The target was a YutD family protein from the Terrabacteria group.

Target sequence: MIIVNGKVFELVKEYREAFNEQVFREKYTEALDKYDVIVGDISSNILRLKGFTTKDPTSPNYVKNIPDYINESCNYNCPYFILKRVKNNE

Starting antibody Fv, with residues labeled VH or VL and numbered sequentially along each chain: VH: QVQLTESGPGLVAPSQSLSITCTVSGFSVSDYSLHWVRQPPGKGLEWLVVIELEVMRTYNSALKSRLSISKDNSKSQVFLKMNSLQTDDTAMYYCARSLVLEYWGQGTTLTVSS VL: DIELTQSPATLSVTPGDSVSLSCRASQSVSRQLHWYQQKSHESPRLLIKYASTLESGIPSRFSGSGSGTDFTLSINSVETEDFGMYFCQQNAIPRYTFGGGTKLEIK

In silico complex, binder last:
Amino acid sequence: MIIVNGKVFELVKEYREAFNEQVFREKYTEALDKYDVIVGDISSNILRLKGFTTKDPTSPNYVKNIPDYINESCNYNCPYFILKRVKNNE
Amino acid sequence: QVQLTESGPGLVAPSQSLSITCTVSGFSVSDYSLHWVRQPPGKGLEWLVVIELEVMRTYNSALKSRLSISKDNSKSQVFLKMNSLQTDDTAMYYCARSLVLEYWGQGTTLTVSS
Amino acid sequence: DIELTQSPATLSVTPGDSVSLSCRASQSVSRQLHWYQQKSHESPRLLIKYASTLESGIPSRFSGSGSGTDFTLSINSVETEDFGMYFCQQNAIPRYTFGGGTKLEIK
């Protein structure tokens, strides 16, 4: 369970141990707040984050586009992870 | 509390199809990945398939042609279908939650026998 | 595919003994190697995640170590409830795979 800006995330997928919580917190920006899915990829030792959504199939950021994003942005075999925002249960 | 419960037909003849259901409670099926794992009697565990992010599915490549997975968010259910059953598909079938399989159901036994 | 080889296949011990179980991967899985316990007629139970992180509610006598291809689950002072099967599992690369298991049994 990962908590950033009061939002709780589930690590859904991790390829080649890509996820580091401290680095994720450092790279997280409020521009990502509107997305319920975050993809992180590591190219040239730099983490990049991109927001995606499960809520709108017509969005260019719909989760079905994640494989194409990874193929275009990750150098061959680069580490990546996928986080899903989950509901807070109190 | 998180709970997963599998249910299925128990006994099926060879060449028939399997349909088993994982019913969950204590979490939203839309927020987590759900996996199917099987275990033949007295043997080890074999991962079958995962459904994640509403529309993403990853299959055990050795079984992909015979497997499908779907879910119904409103019923809190995930479904496994397997076609062309053979006797070596006899196993306990489990559903499990999350990338690191942290919650498991109790399993449901499938016997494939003529 | 990544093959996980567990050794030994069976380990016979007396309660109070300390033991180590081995899991070897055919190629690197970094630290994405997890350990499960399965007692007779029960579902698997997560013990250790990411090679060395103890799952909540698991006794501290369990520990894990390793990275890459060679991993160890250690049980310090085995208790009677610890007897059963132990499986390692990798989720770094689909198809996700389990080891063949180590049976921990009473001597």
């Amino acid at each position: 369970m990962i908590i950033v800006n009061g939002k709780v995330f589930e690590l859904v997928k991790e390829y080649r141990e890509a996820f580091n919580e401290q680095v994720f917190r450092e790279k997280y920006t409020e521009a990502l707040d509107k997305y319920d899915v975050i993809v992180g990829d590591i190219s040239s030792n730099i983490l990049r984050l991109k927001g995606f959504t499960t809520k709108d199939p017509t969005s260019p950021n719909y989760v079905k586009n994640i494989p194409d994003y990874i193929n275009e942005s990750c150098n061959y075999n680069c580490p990546y992870f996928i986080l899903k925002r989950v509901k807070n249960n109190e | 509390q998180v709970q997963l419960t599998e249910s299925g037909p128990g006994l099926v003849a060879p060449s028939q199809s399997l349909s088993i259901t994982c019913t969950v409670s204590g979490f939203s099926v839309s927020d987590y990945s759900l996996h199917w794992v099987r275990q033949p009697p007295g043997k080890g565990l074999e991962w079958l398939v995962v459904i994640e992010l509403e529309v993403m599915r990853t299959y055990n490549s050795a079984l992909k042609s015979r497997l499908s997975i779907s879910k119904d968010n409103s019923k809190s259910q995930v479904f496994l279908k397997m076609n062309s059953l053979q006797t070596d598909d006899t196993a306990m079938y489990y559903c499990a939650r999350s990338l690191v399989l942290e919650y498991w159901g109790q399993g449901t036994t499938l016997t494939v026998s003529s | 595919d990544i093959e996980l080889t567990q050794s030994p296949a069976t380990l016979s011990v007396t309660p109070g003994d300390s033991v180590s179980l081995s899991c070897r991967a055919s190629q690197s899985v970094s630290r994405q190697l997890h350990w499960y316990q399965q007692k007779s007629h029960e579902s698997p139970r997560l013990l250790i995640k990411y090679a060395s992180t103890l799952e909540s509610g698991i006794p501290s006598r369990f520990s894990g170590s390793g990275s890459g291809t060679d991993f160890t689950l250690s049980i310090n002072s085995v208790e009677t409830e610890d007897f059963g099967m132990y499986f390692c599992q990798q989720n770094a690369i689909p198809r996700y795979t389990f080891g063949g298991g180590t049976k921990l049994e009473i001597k």

None of these antibodies was made or assayed, and all structures and binding effects were predicted.

## An acid in CDR-L3

The first change, VL I93→E, replaced an isoleucine that rested against target Y15. The calculation favored this variant, and it became the parent sequence. Glutamate kept the Y15 contact and added none, so the contacts did not explain the gain, although its negative charge may have suited the neighboring target R16.

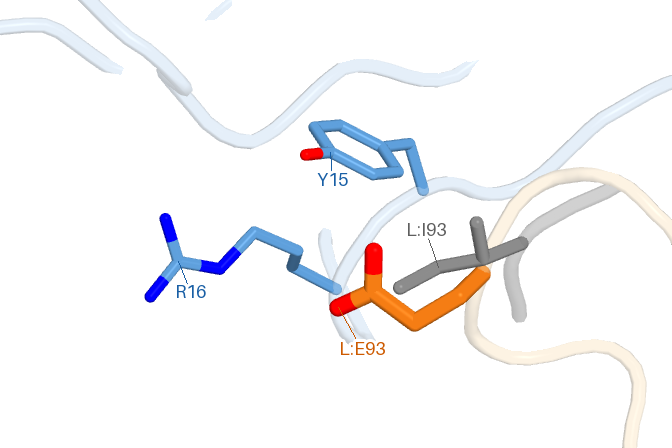
VL I93→E beside target Y15 and R16, with the old side chain in gray, the new one in orange and target residues in blue. Here and below, any dashes link polar atoms that lie close in one sampled model; the text goes by what most predictions agree on, which may be fewer bonds.

## Histidine in CDR-H3

VH S98→H exchanged a small serine, hydrogen-bonded to target E10, for an imidazole ring. By the score, the variant was inferior to the parent sequence. Histidine bonded instead to the backbone of target L11 and touched V12. Elsewhere, VH L99 left target V12, VL Q32 lost its bond to the E17 backbone, and VL Y50 lost its bond to E14. The larger side chain probably shifted the fit of both chains.

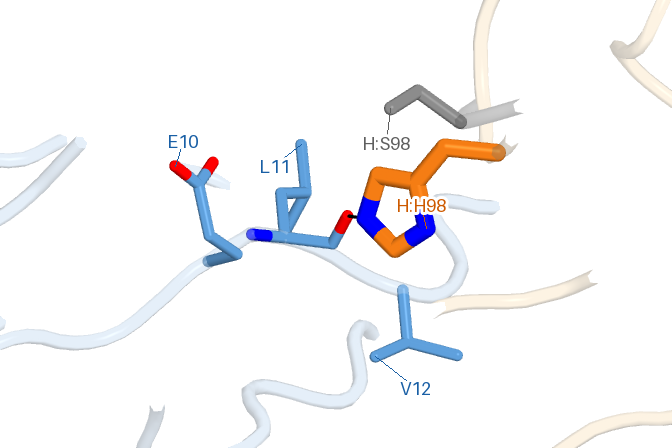
VH S98→H with target E10, L11 and V12.

## Tryptophan in CDR-H2

VH L53→W enlarged a leucine that lay among target V12, V37, V63 and K84. The calculation strongly disfavored it. No reliable model of the complex emerged, so new contacts could not be assigned. A largely aliphatic patch that accommodated leucine may have lacked room for an indole.

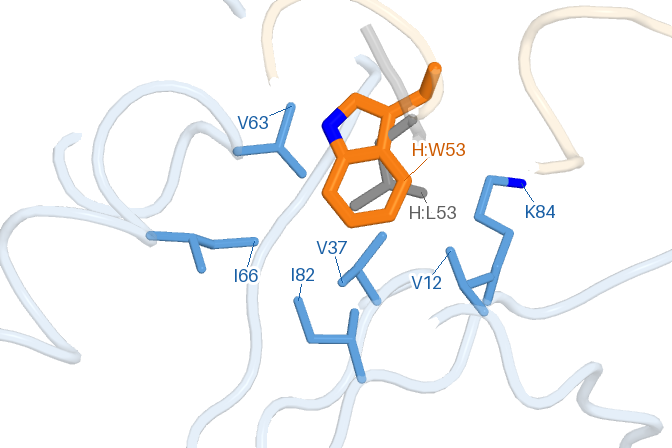
VH L53→W amid target V12, V37, V63, I66, I82 and K84.

## Asparagine with phenylalanine

This variant combined VH D31→N with VL P94→F. The aspartate had formed a salt bridge with target K84 and touched V86, while the proline had no persistent partner. The pair proved inferior by the score. Asparagine retained only V86, phenylalanine reached target K13, I70 and I82, and among other shifts VH S98 lost its bond to target E10. Either the missing charge or the added bulk could have been responsible.

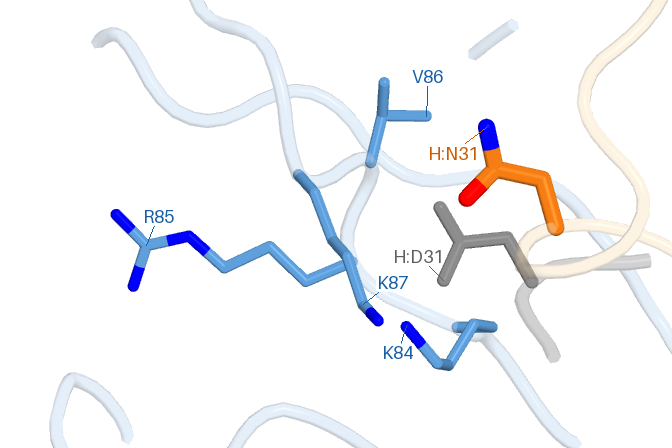
VH D31→N near target K84, R85, V86 and K87.

## Phenylalanine with glycine

VH D31→F removed the same acidic partner of target K84, and VH L99→G removed a leucine side chain lying along the target strand around L11 and K13. Together they were heavily disfavored by the calculation. The antibody could not be placed on the target with confidence. Losing both a charge pair and a hydrophobic contact was a plausible cause, but their shares could not be separated.

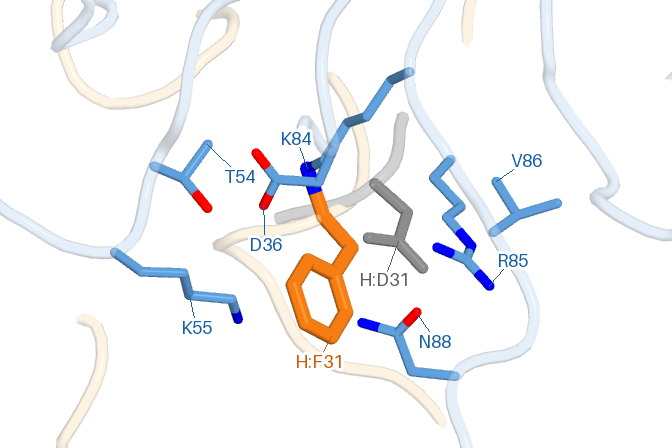
VH D31→F with surrounding target residues, including D36, K55, K84 and V86.

## Tyrosine with lysine

VH V55→Y was paired with VL S30→K. The valine had contacted target V63 and K64, and the serine had only grazed target E17. This variant was superior by the score, and both changes entered the parent sequence.

Tyrosine kept the valine's partners and added packing and a hydrogen bond with target Y62, while lysine settled against E17. VH M56 also gained target I66 and VH T58 bonded to target K13, although a few contacts lapsed, including that of VH L53 with target V37. The longer reach of either new side chain may have helped, but neither was tried alone.

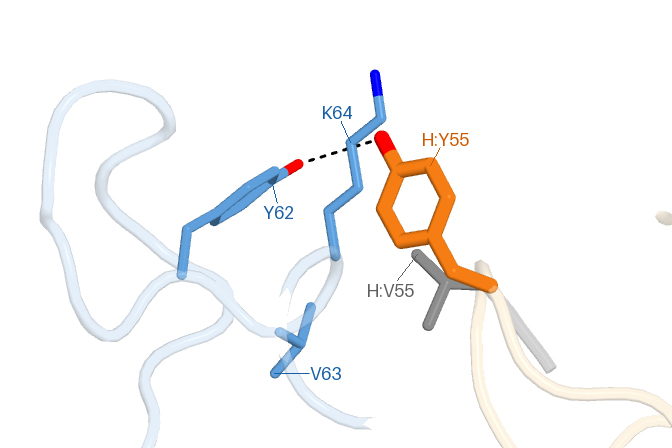
VH V55→Y alongside target Y62, V63 and K64.

## Tyrosine in CDR-L1

VL Q32→Y replaced a glutamine that lay against target E14 and E17 and hydrogen-bonded to the backbone of each. The result was far inferior by the score. Tyrosine still touched both and bonded to E14, and VL K30 gained a salt bridge with E17. However, the glutamine's backbone bonds disappeared, as did the bonds from VL R31 to target E17 and from VL Y50 to target E14. The rigid ring probably crowded this polar network.

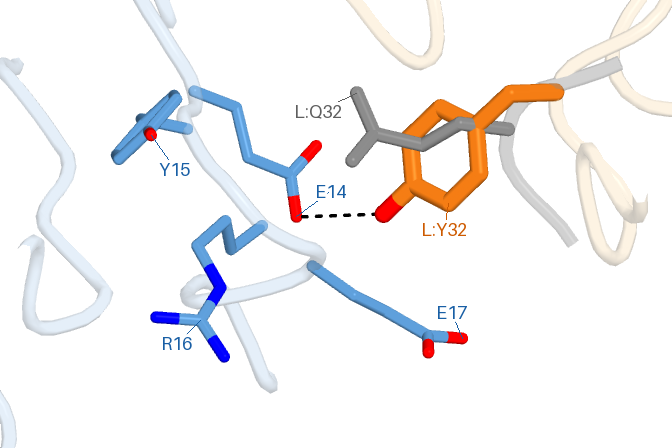
VL Q32→Y beside target E14, Y15, R16 and E17.

## Tyrosine in CDR-L3

VL A92→Y altered an alanine whose only link was a hydrogen bond between its backbone and that of target R16. The change was favored by the calculation and joined the parent sequence. Tyrosine preserved the bond and leaned on target R16 and E17, while VH M56 lost contact with target P67. A larger, more polar side chain may have suited this charged loop, although the gain need not have come from the ring's packing.

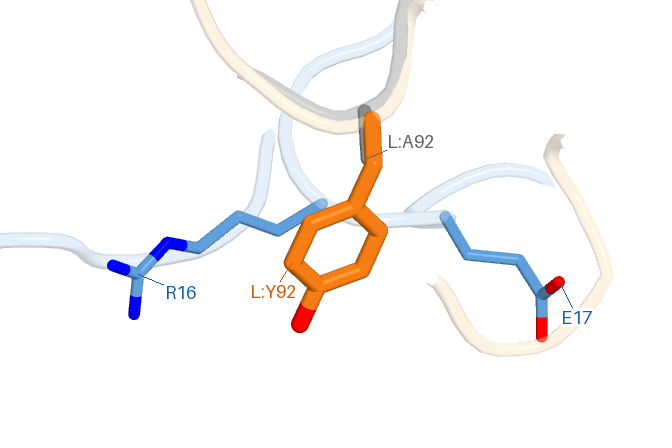
VL A92→Y with target R16 and E17.

## Proline with lysine

VH L99→P and VL R31→K were introduced together. The leucine had packed against target L11 and K13, and the arginine had bonded to target E17 through its own backbone. The calculation disfavored the variant by a wide margin. Lysine kept that bond, but proline reached only L11. VH L53 also traded target V12 and K84 for I82, and VH T58 released target K13. Proline, short and restrictive to the backbone, seemed the likelier cause.

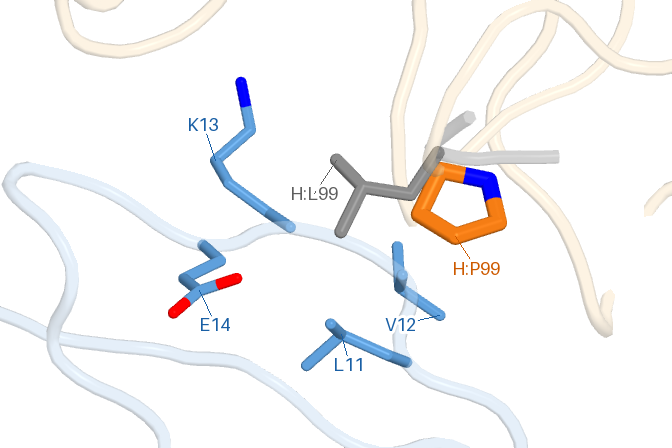
VH L99→P along target L11, V12, K13 and E14.

## Serine in CDR-L1

VL Q32→S shortened the glutamine that held the backbones of target E14 and E17. The score was about level, and the parent sequence stayed as it was. Serine bonded to E17 through both its backbone and its hydroxyl, and VH L99 picked up target E14. A small polar residue apparently sufficed, suggesting that tyrosine had suffered more from its bulk than from the absence of glutamine.

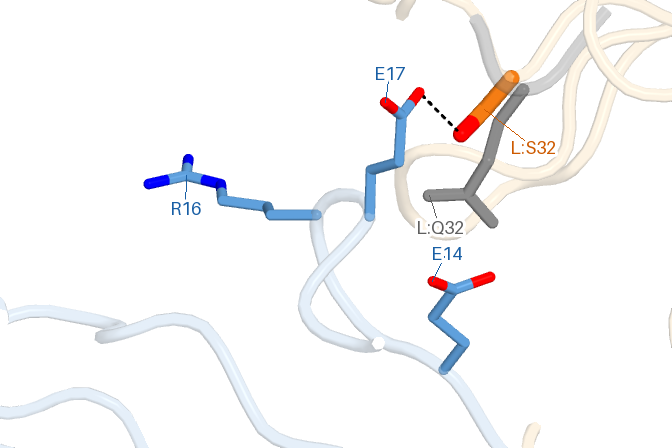
VL Q32→S near target E14, R16 and E17.

## Lysine on its own

VL R31→K was next made alone, at the residue whose backbone bonded to target E17. The calculation was essentially indifferent, and arginine was retained. The bond survived, as expected for a main-chain interaction. This pointed to VH L99→P as the source of the earlier pair's large penalty.

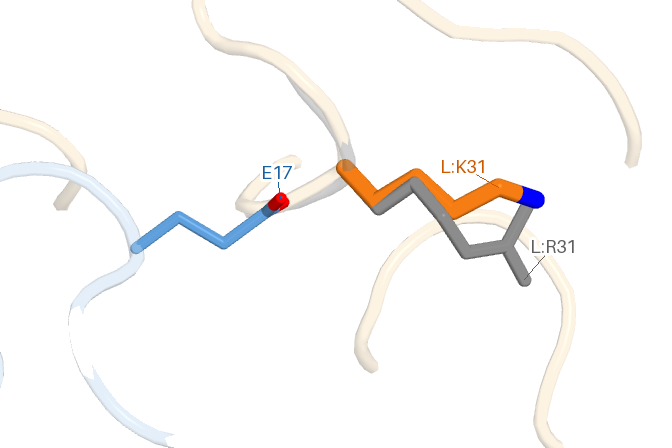
VL R31→K next to target E17.

## Asparagine in CDR-L3

VL Y92→N removed the ring that rested on target R16 and E17. By the score the variant was comparable to the parent sequence, which kept its tyrosine. Asparagine lost the packing but maintained the backbone bond with R16, and VL K30 gained its own bond to the R16 backbone. That bond may have compensated, or a polar residue larger than alanine may have been enough.

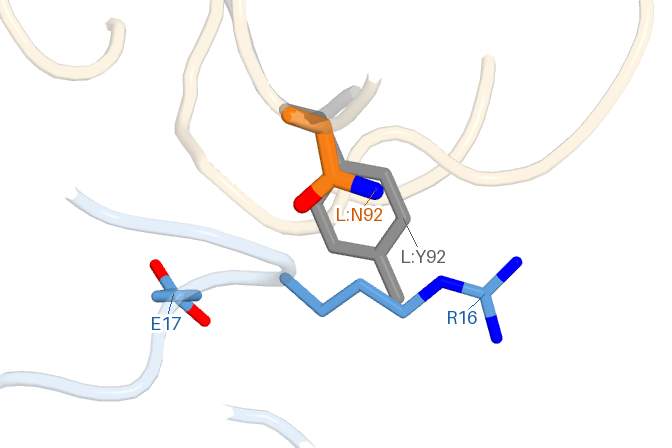
VL Y92→N with target R16 and E17.

## Glutamate in CDR-H1

VH D31→E lengthened the acid that paired with target K84 and touched V86. It was neither favored nor disfavored to any clear degree, and aspartate remained. Glutamate kept the V86 contact but lost the salt bridge. That particular bridge therefore seemed dispensable, although a negative charge near this basic stretch may still have mattered.

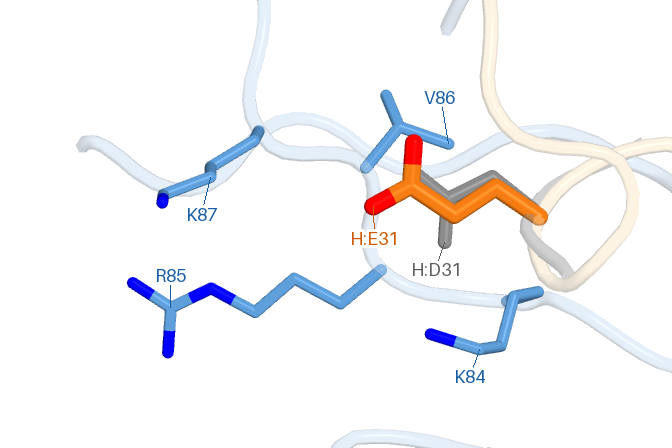
VH D31→E near target K84, R85, V86 and K87.

## Glycine in CDR-H2

VH T58→G stripped the side chain from a threonine hydrogen-bonded to target K13. The score hardly moved, and the change was not adopted. Glycine made no lasting contact and VH M56 exchanged target I82 for P67, while VH Y32 reached target M1 and VH L99 reached target E14. The hydrogen bond was probably either worth little or offset by these adjustments.

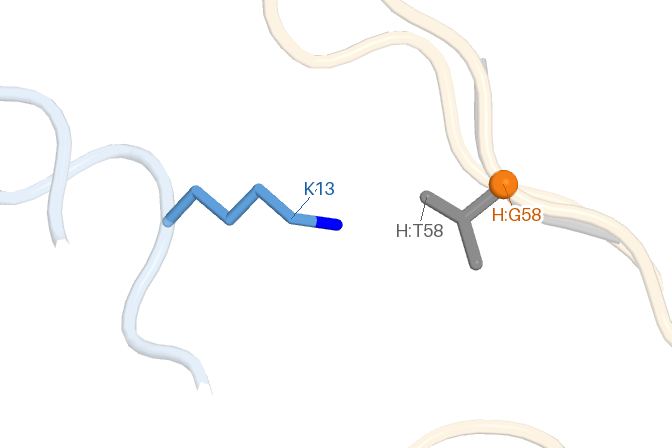
VH T58→G beside target K13.

## Leucine with aspartate

VH M56→L was combined with VL E93→D. The methionine had lain against target I66 and I82, and the glutamate, besides touching target Y15, by now formed a salt bridge with R16. The calculation disfavored the combination. Leucine met target P67 instead, and aspartate merely brushed Y15, with no bridge. VH S98 also lost its bond to target E10, and VL Y92 its contact with target E17. Both replacements had less reach, which may have mattered at either site.

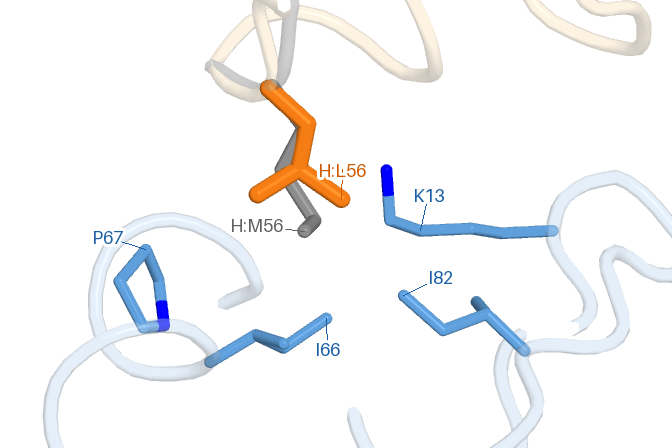
VH M56→L among target K13, I66, P67 and I82.

## What the target asked of a binder

The best design carried VH V55→Y, VL S30→K, VL A92→Y and VL I93→E. It was far superior to the starting antibody by the score, and its interface was predicted with confidence.

Best design: VH: QVQLTESGPGLVAPSQSLSITCTVSGFSVSDYSLHWVRQPPGKGLEWLVVIELEYMRTYNSALKSRLSISKDNSKSQVFLKMNSLQTDDTAMYYCARSLVLEYWGQGTTLTVSS VL: DIELTQSPATLSVTPGDSVSLSCRASQSVKRQLHWYQQKSHESPRLLIKYASTLESGIPSRFSGSGSGTDFTLSINSVETEDFGMYFCQQNYEPRYTFGGGTKLEIK

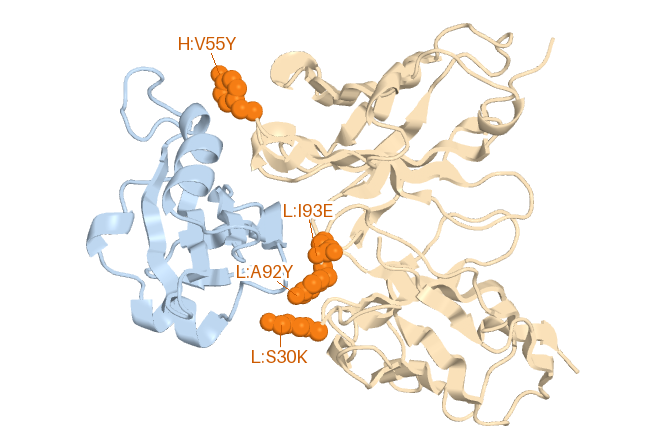
The whole final complex, with the target in pale blue, the antibody in pale orange and side chains that differ from the start as orange spheres.

The predictions favored medium-sized aliphatic side chains at VH L53 and VH L99, against the target strand from L11 to K13, and a small hydrogen-bonding residue at VH S98, facing target E10. Either acid served at VH position 31, near target K84. Tyrosine at VH position 55, against target Y62 to K64, was favored jointly with lysine at VL position 30.

Along target E14 to E17, the predictions preferred polar partners: glutamate at VL position 93, tyrosine or asparagine at VL position 92, and glutamine or serine at VL position 32, with VL Y50 bonded to target E14. VL R31 tolerated lysine, and VH T58 tolerated glycine.

The clearest things to avoid were rings at VH positions 53 and 98 and VL position 32, and proline at VH position 99. Removing the charge of VH D31, placing glycine at VH position 99, and shortening VH M56 and VL E93 were tried only in paired changes, all disfavored, so their individual predicted costs remained unknown.